Student: The target is an NADP-dependent oxidoreductase domain-containing protein from the Terrabacteria group.

Target sequence: MQYRKLGRTGIKVSEISLGSWLTYGNVVEKAKAEKIIDQAYDVGINFFDTANVYAIGECEKIVGDALKKYPRESYVLATKVFWPMGDGVNDRGLSRKHVFEQLHSSLKRLKQDYVDIYYCHRFDTETPIDETLRTIEDFLRQGKVLYVGVSEWTAT

Starting minibinder: GLVFDQEPPLTAFRDGSDKVLIRRINKDMQEIIKLVEDGDEDGVTIKILSITKVGETDEFVTFRVRLRFRQN

Predicted complex (target, then binder):
Amino acid sequence: MQYRKLGRTGIKVSEISLGSWLTYGNVVEKAKAEKIIDQAYDVGINFFDTANVYAIGECEKIVGDALKKYPRESYVLATKVFWPMGDGVNDRGLSRKHVFEQLHSSLKRLKQDYVDIYYCHRFDTETPIDETLRTIEDFLRQGKVLYVGVSEWTAT
Amino acid sequence: GLVFDQEPPLTAFRDGSDKVLIRRINKDMQEIIKLVEDGDEDGVTIKILSITKVGETDEFVTFRVRLRFRQN
């Protein structure tokens, strides 16, 4: 497995990364998903990407459970926030409230003290960008997030 | 026996044609499959049904890998 610098960061990731998939079923299907994650790690994949919205947090639990036996420093873990996690009017978007609540929920589901990369999954036209960035800056300062990313934002 | 599908997305650096990247993804996924099959005492068989490009950025191309699991 060859490794390359991720964008403009100082971290190196495998040439192939494994994302989360959205198919969930019974215990057997979850167990096989965990085995795929384990063998991806064993062949040298070190970049694992999920999101809070994938199966409403169940993806994060599976990824967290599969990776917890490995040294934390040996992999790069990313998750995301934006999409609705519930029916409440504040259960979506990139407000300080939703982002704060979802980072801490994601860390709990992942069973992690930090994620390497936290993505804003989509641009939120209803939240001032400075509110979102200040919230993520707090996480950077607290050591809960190491890098911030944008997934599908318009540059303007 | 159980039969079910899973569709893990794999992302590769954009340093070759789509055909080159699909060949690389196929090789890496076949290696992962062999290790899963060898370690599964219940006798699982896993087949790659398809590898389809689903997105790209300046730096990456993402493929959906459709897998069929067959448990005896």
């Amino acid at each position: 497995m060859q490794y390359r610098k991720l964008g403009r960061t100082g971290i190196k990731v495998s040439e192939i990364s494994l994302g989360s998939w959205l198919t969930y079923g019974n215990v057997v299907e979850k167990a096989k998903a965990e085995k795929i994650i384990d063998q991806a790690y064993d062949v040298g994949i070190n970049f694992f990407d999920t999101a809070n919205v994938y199966a409403i947090g169940e993806c994060e639990k599976i990824v967290g459970d599969a990776l917890k036996k490995y040294p934390r420093e040996s992999y790069v873990l990313a998750t995301k926030v934006f999409w609705p996690m519930g029916d409440g009017v504040n259960d979506r978007g990139l407000s300080r409230k939703h982002v704060f609540e979802q980072l801490h929920s994601s860390l709990k589901r992942l069973k992690q003290d930090y994620v390497d990369i936290y993505y804003c999954h989509r641009f939120d036209t209803e939240t001032p960008i400075d509110e979102t960035l200040r919230t993520i800056e707090d996480f950077l300062r607290q050591g809960k997030v190491l890098y911030v990313g944008v997934s599908e934002w318009t540059a303007t | 026996g159980l039969v079910f599908d899973q569709e893990p997305p794999l992302t590769a650096f954009r340093d070759g044609s789509d055909k080159v990247l699909i060949r690389r993804i196929n090789k890496d996924m076949q290696e992962i499959i062999k290790l899963v099959e060898d370690g599964d005492e219940d006798g699982v068989t896993i087949k790659i049904l398809s590898i389809t490009k689903v997105g790209e950025t300046d730096e990456f191309v993402t493929f959906r890998v459709r897998l069929r699991f067959r448990q005896n």

All structures and binding effects here are computational predictions, with no experimental measurement behind them.

How does a binder with Pro8Asn, Phe13Met, Leu35Lys and Gln71His rank against the starting design?

Tutor: Far below it in predicted binding, with no reliable placement on the target. Originally Pro8 rests on target Trp21, Phe13 on target Arg4, Val13 and Glu15, and Leu35 on target Gln39, while Gln71 is marginal. Losing the two rings may cost packing, but no single mutation can be blamed.

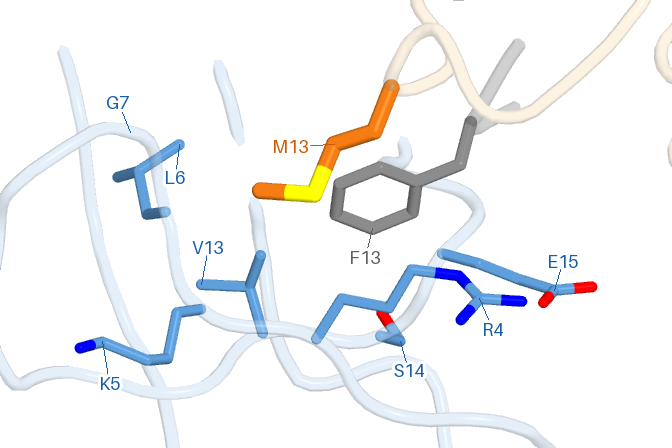
Phe13Met near target Arg4, Val13 and Glu15, with the old side chain gray, the new one orange and target residues blue. Here and below, any dashes link polar atoms that lie close in one sampled model; the text goes by what most predictions agree on, which may be fewer bonds.

Student: Is binding impaired by Pro9Ser, Lys19Glu and Val20Thr?

Tutor: Not at all; it is predicted to be greatly enhanced. In the binder's second strand, Pro9 packs against target Gly19, Ser20 and Trp21 and forms a backbone hydrogen bond with Gly19. Ser9 keeps that bond and adds hydrogen bonds to target Ser20. Unlike proline, serine has a backbone NH and a hydroxyl, which plausibly suits strand pairing. Binder positions 19 and 20 make no lasting contact, though they may contribute indirectly. Binder Asp42 also gains a salt bridge to target Lys32. All three mutations carry forward.

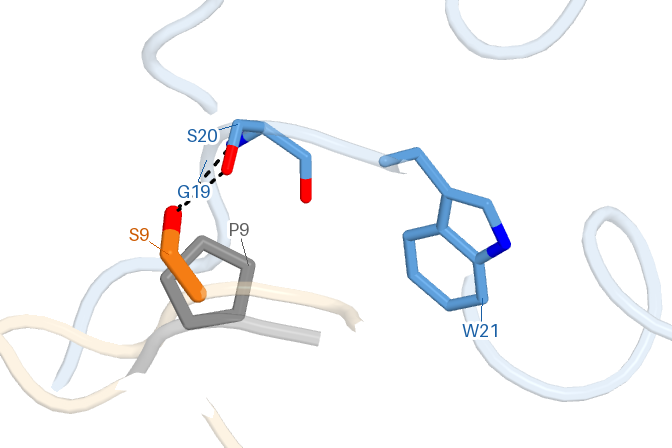
Pro9Ser beside target Gly19, Ser20 and Trp21.

Student: What would you expect from Ile32Met with Phe69Trp?

Tutor: Much weaker binding, probably. Ile32, on the binder's helix, nestles among target Ile36, Gln39, Ala40 and Val43. The longer methionine reaches target Ile45 but leaves Ile36. Trp69 lies on target Lys32 and Ile36 as phenylalanine does, yet binder Asp42 and Val44 lose Lys32, perhaps because the larger ring disturbs them.

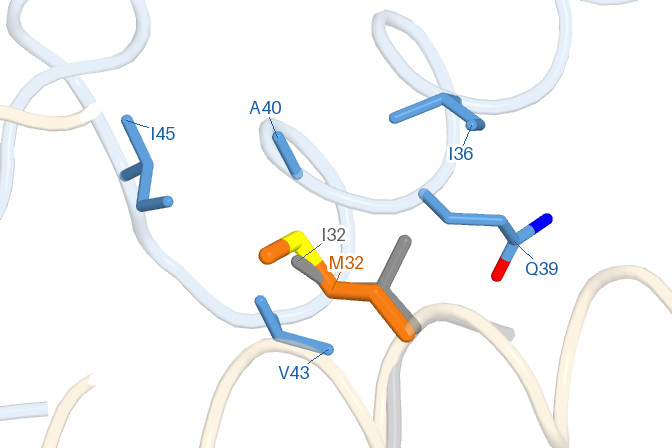
Ile32Met among target Ile36, Gln39, Ala40, Val43 and Ile45.

Student: A quick check on Ile32Met with Asp40Glu: gain, loss or wash?

Tutor: A large predicted loss. Met32 again trades target Ile36 for Ile45. In a binder loop, Asp40 forms salt bridges with target Lys32 and Lys35, whereas Glu40 holds only Lys32. Methionine is common to both setbacks, which suggests that branched isoleucine fits better, although it is never changed alone.

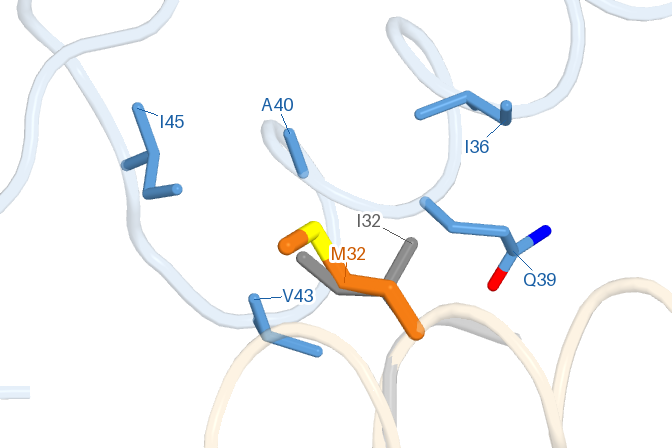
Ile32Met with target Ile36, Ala40, Val43 and Ile45.

Student: Is the mutant with Gln6Tyr and Phe13Lys worse than the best design so far?

Tutor: Yes, far worse in the prediction, and its position is uncertain. Binder Gln6 hydrogen-bonds to target Trp21 and the Glu29 backbone, which a bulky tyrosine may not manage. Lysine at binder position 13 would replace a ring with a positive charge near target Arg4. Either could be responsible.

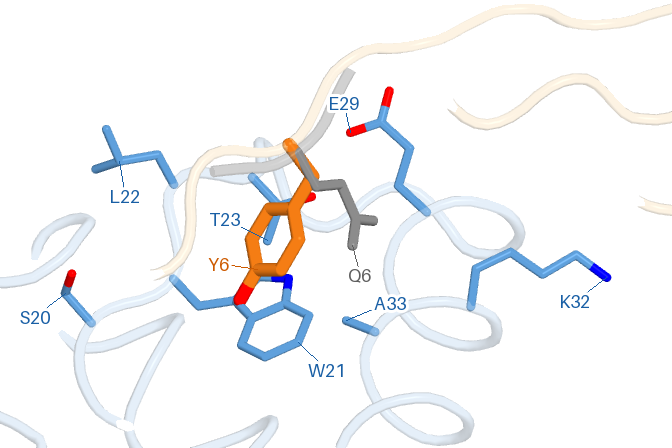
Gln6Tyr laid onto the earlier design's pose, near target Trp21, Glu29 and Ala33.

Student: Where would you rank Asp5Gln, Ile46Val, Glu59Asp and Phe69Tyr together?

Tutor: Far below the best design so far, by prediction. Binder Tyr69 keeps target Lys32 but loses Ile36, so a hydroxyl may be unwelcome by that nonpolar patch. The shorter Val46 and Asp59 give up faint contacts, and position 5 has no steady partner either way. These small shifts hardly explain the size of the drop.

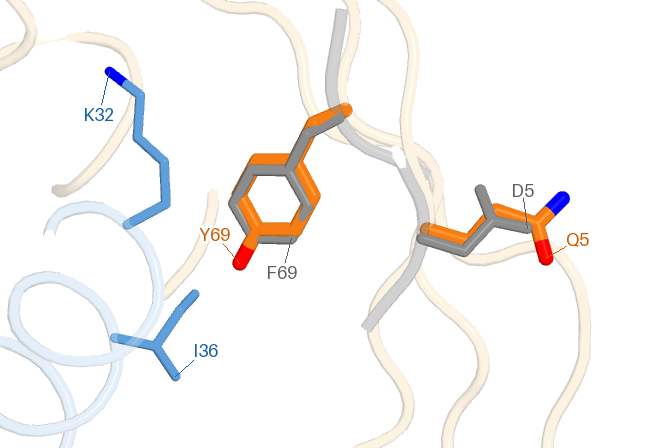
Phe69Tyr and Asp5Gln, with target Lys32 and Ile36.

Student: Do Leu35Lys and Val36Ile impair binding?

Tutor: Yes, the modelled binding is impaired. The binder's new lysine keeps target Gln39, reaches Val43 and forms a salt bridge with target Asp42, while its new isoleucine keeps valine's partners. However, binder Ile32 loses target Ile36, and binder Asp42 and Gln71 lose their links to target Lys32. The new bridge apparently cannot make up for the disturbance nearby.

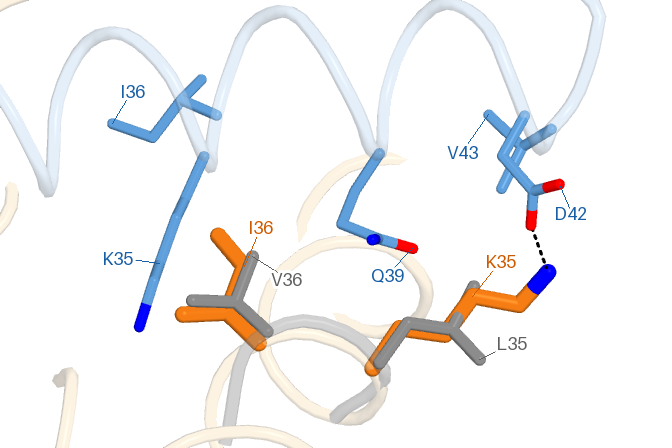
Val36Ile and Leu35Lys facing target Lys35, Ile36, Gln39, Asp42 and Val43.

Student: What should I expect with Gln6Val, Glu7Asp and Gln71Leu?

Tutor: Expect much weaker binding. Binder Val6 still touches target Trp21 but loses the hydrogen bonds to it and to Glu29. Leu71 cannot reproduce glutamine's hydrogen bond to target Lys32, and Asp7 only grazes target Leu22, where glutamate packs. Removing the polar amides probably contributes.

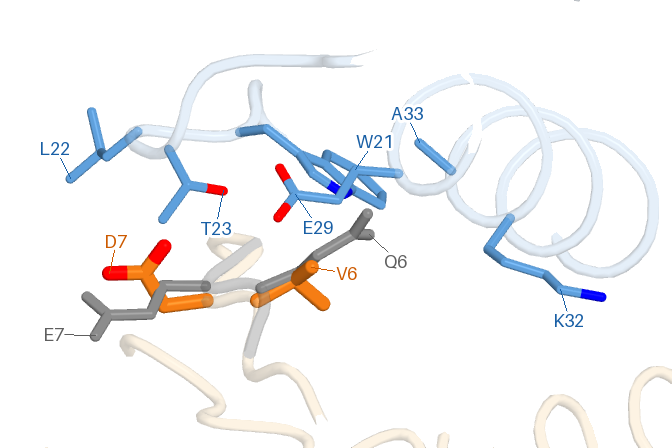
Gln6Val and Glu7Asp near target Trp21, Leu22, Glu29 and Ala33.

Student: Glu7Ala, Ala12Gln and Phe13Tyr: gain, loss or wash?

Tutor: A heavy predicted loss, with no dependable binding arrangement. Alanine removes the binder side chain resting on target Leu22, glutamine puts a polar group near target Ile16, and tyrosine adds a hydroxyl to the ring lying on target Arg4 and Val13. Their effects cannot be separated.

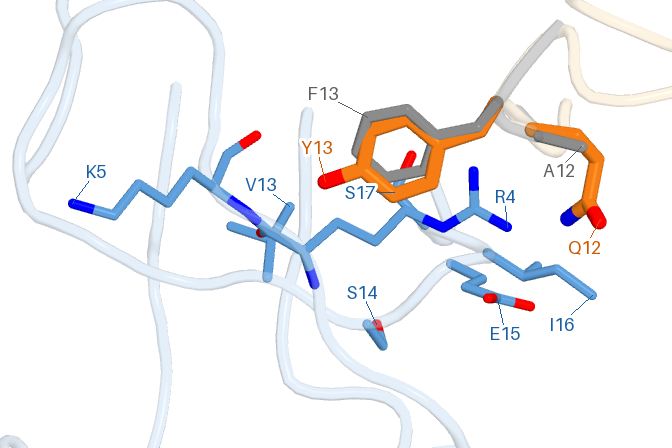
Phe13Tyr and Ala12Gln laid onto the earlier design's pose, near target Arg4, Val13, Glu15 and Ile16.

Student: Is a mutant with Phe4Val, Asp28Glu, Met29Phe and Asp40Glu a worse binder?

Tutor: Yes, it is computed to be much worse. Phe4, in the binder's first strand, covers target Val28, Glu29 and Lys32, while the smaller valine reaches only Glu29. Glu40 again bridges just one target lysine, this time Lys35. Binder Glu28 gains packing on target Ile16 and Phe29 retains target Ile36, but binder Ile25 and Ile32 lose those same partners.

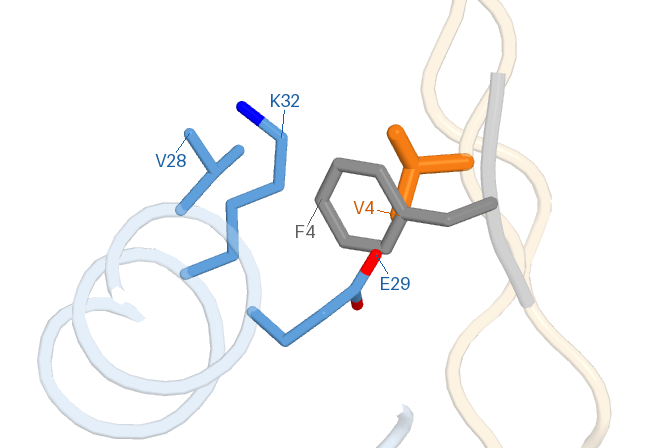
Phe4Val beside target Val28, Glu29 and Lys32.

Student: How does Asp28Val with Thr52Val rank against the best design so far?

Tutor: Above it in predicted binding. On the binder's helix, Asp28 only brushes target Ile16, whereas valine packs against Ile16 and Met1. Replacing a charge with a nonpolar group plausibly suits that greasy surface, even though the binder's Asp42 salt bridge drops out. Position 52 stays clear of the target, so its share is unknown. Both mutations are kept.

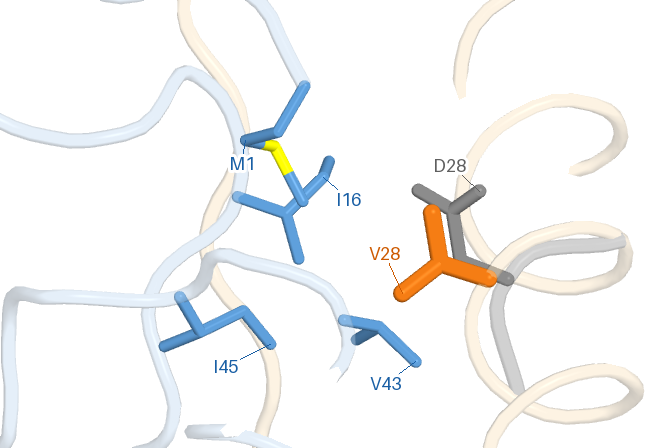
Asp28Val with target Met1 and Ile16.

Student: Is binding impaired by Phe4Arg, Leu10Ala and Phe69Ile?

Tutor: Yes, according to the prediction. Binder Arg4 gains a salt bridge to target Glu29 but leaves Val28 and Lys32. Ala10 is too short to retain leucine's packing on target Ile16 and Leu18, and Ile69 loses target Ile36. The lost nonpolar coverage seems to outweigh the added charge pair.

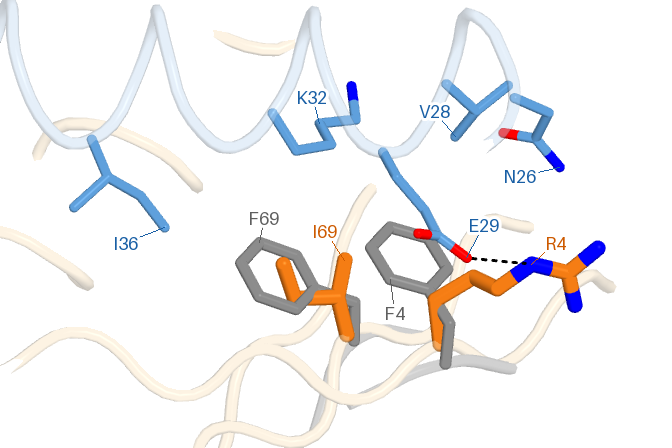
Phe4Arg and Phe69Ile near target Val28, Glu29, Lys32 and Ile36.

Student: What would Phe4Gly, Glu7Asp and Glu31Pro do?

Tutor: Weaken binding, most likely. Without a side chain, binder position 4 scarcely meets target Glu29 and Lys32, and binder Asp40 loses its bridge to Lys32. Asp7 gains a hydrogen bond to target Thr23 and Pro31 packs on target Val43, but proline can also strain a helix.

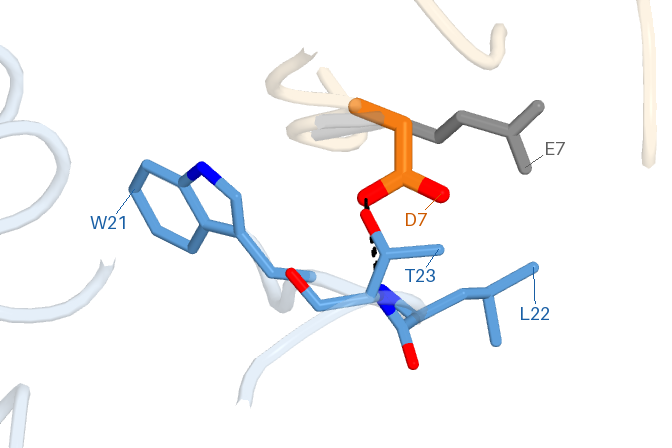
Glu7Asp beside target Trp21, Leu22 and Thr23.

Student: Gain, loss or wash for Ala12Ile, Gly39Glu, Glu59Gln and Arg64His?

Tutor: A predicted gain. Binder Ile12 packs on target Ile16, which alanine hardly reaches, and its branched shape suits a strand. Binder Glu39 adds a hydrogen bond to target Gln39, and binder Asp42 regains target Lys32. Gln59 gives up a hydrogen bond to the target's Gly7 backbone, and position 64 has no steady contact. The new packing and polar links are plausible causes, though none is isolated. All four mutations carry forward.

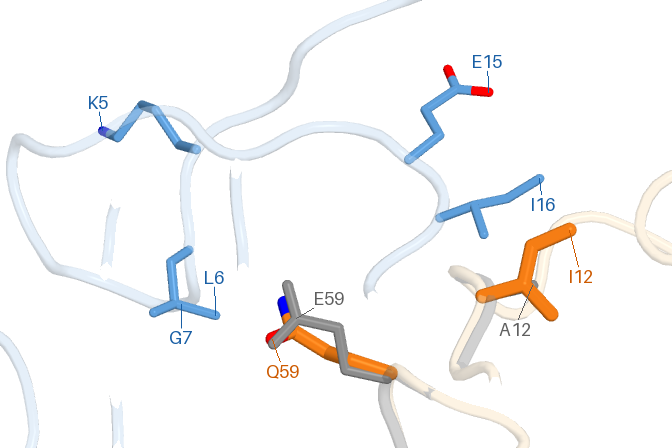
Ala12Ile and Glu59Gln near target Gly7, Glu15 and Ile16.

Student: Is the Thr11Glu, Ile25Tyr and Ile32Phe mutant worse than the best design so far?

Tutor: Yes, predicted to be far worse, and it cannot be placed with confidence. Binder Thr11 pairs its backbone with target Ser17, and glutamate is less suited to strands. Binder Ile25 sits on target Ile16 and Ile32 against the target helix, where aromatic rings may be too bulky.

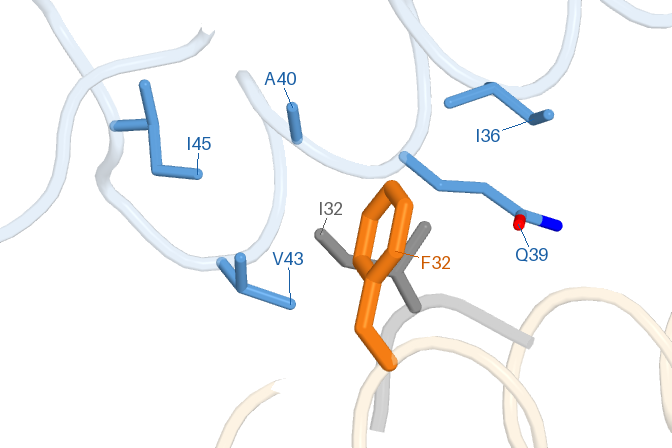
Ile32Phe among target Ile36, Gln39, Ala40 and Val43.

Student: How would Ile32Tyr, Glu39Leu and Asp40Trp rank?

Tutor: Far below the best design so far, with no trustworthy predicted complex. Tyrosine may crowd the site that binder Ile32 fills. Leucine cannot keep the side-chain hydrogen bond to target Gln39, and tryptophan cannot form salt bridges with target Lys32 and Lys35.

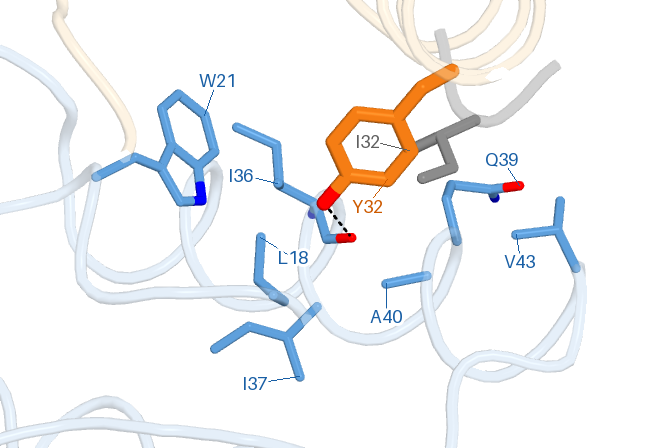
Ile32Tyr near target Ile36, Gln39, Ala40 and Val43.

Student: Do Glu7Ala, Phe13Tyr, Met29His and Glu39Lys impair binding?

Tutor: Severely, in the prediction, and the binder's placement is again doubtful. Histidine brings polarity to where binder Met29 meets target Ile36, and lysine reverses the charge facing target Gln39. Phe13Tyr features in another setback, but both times alongside Glu7Ala, so it cannot be singled out.

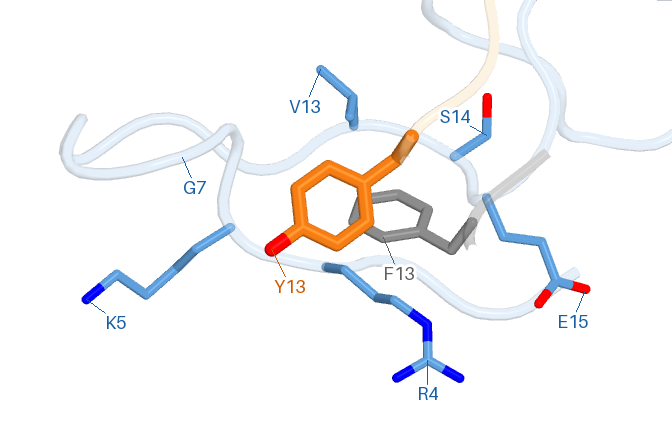
Phe13Tyr beside target Arg4, Val13 and Glu15.

Student: What would you expect from Leu10Val, Leu35Thr and Ile46Leu?

Tutor: Probably weaker binding. Binder Val10 only skims target Ile16 and Leu18, much as alanine falls short, so leucine's reach seems useful. Thr35 still packs on target Gln39 and Leu46 remains marginal. Binder Ile25 and Met29 also lose their contacts with target Ile16 and Ile36, respectively.

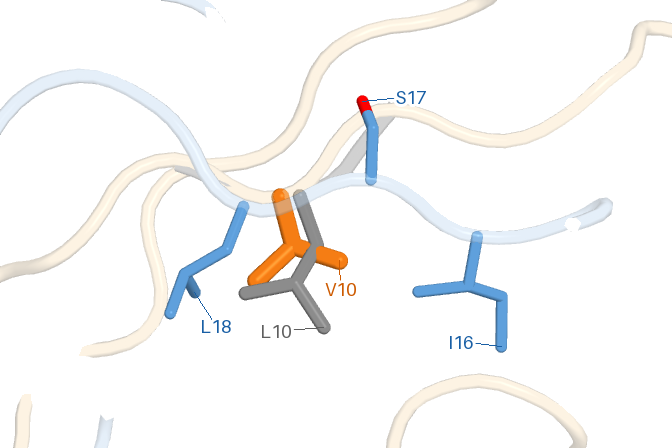
Leu10Val facing target Ile16, Ser17 and Leu18.

Student: And Gln6Ile, Pro8Phe, Ser9Leu and Arg24Phe: gain, loss or wash?

Tutor: A predicted loss. Packing spreads, with binder Phe8 reaching target Leu18 and Leu9 reaching Leu22. But Ile6 forfeits glutamine's hydrogen bonds, Leu9 moves its backbone bond from target Gly19 to Ser20, and Phe24 gives up arginine's salt bridge to target Glu15. Extra nonpolar surface apparently does not replace those interactions.

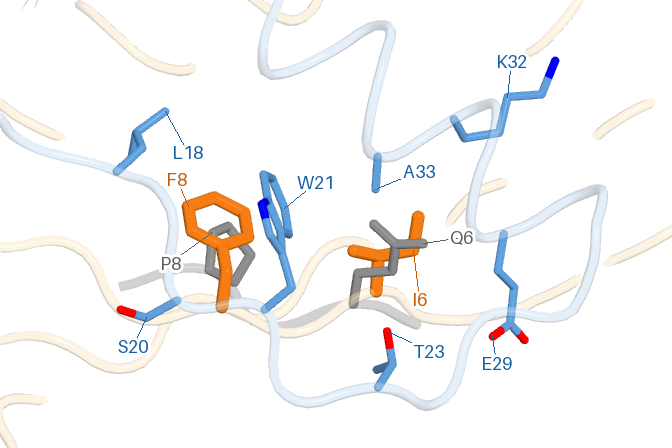
Gln6Ile and Pro8Phe near target Leu18, Trp21, Glu29, Lys32 and Ala33.

Student: Which design is best overall?

Tutor: The one combining Pro9Ser, Ala12Ile, Lys19Glu, Val20Thr, Asp28Val, Gly39Glu, Thr52Val, Glu59Gln and Arg64His. It is predicted to bind far better than the start, with a confidently modelled interface.

Its sequence: GLVFDQEPSLTIFRDGSDETLIRRINKVMQEIIKLVEDEDEDGVTIKILSIVKVGETDQFVTFHVRLRFRQN

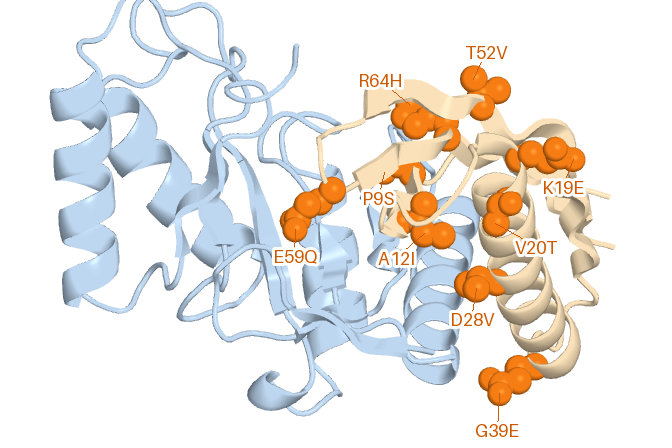
The whole final complex, with the target pale blue, the binder pale orange and side chains that differ from the start as orange spheres.

Student: What does this target want from a binder?

Tutor: The predictions favor a strand that pairs with the target's backbone, through binder Ser9, Thr11 and Phe13 opposite target Gly19, Ser17 and Glu15. They favor aliphatic side chains at binder positions 10, 12, 25 and 28 around target Ile16, and Met29, Ile32, Leu35 and Val36 along the target helix bearing Ile36 and Gln39. Phenylalanine is preferred at binder positions 4, 13 and 69.

The favored polar links are binder Gln6 to target Trp21 and Glu29, Arg24 to target Glu15, and Glu39 to target Gln39. Binder Asp40 pairs with target Lys32 and Lys35, with binder Asp42 and Gln71 also holding Lys32.

The predictions discourage shrinking binder Phe4 or Leu10, replacing Phe13 or Phe69, putting longer or aromatic side chains at 32, lengthening Asp40, and trading polar links for nonpolar bulk. Because the mutations always come in groups, these preferences remain inferences.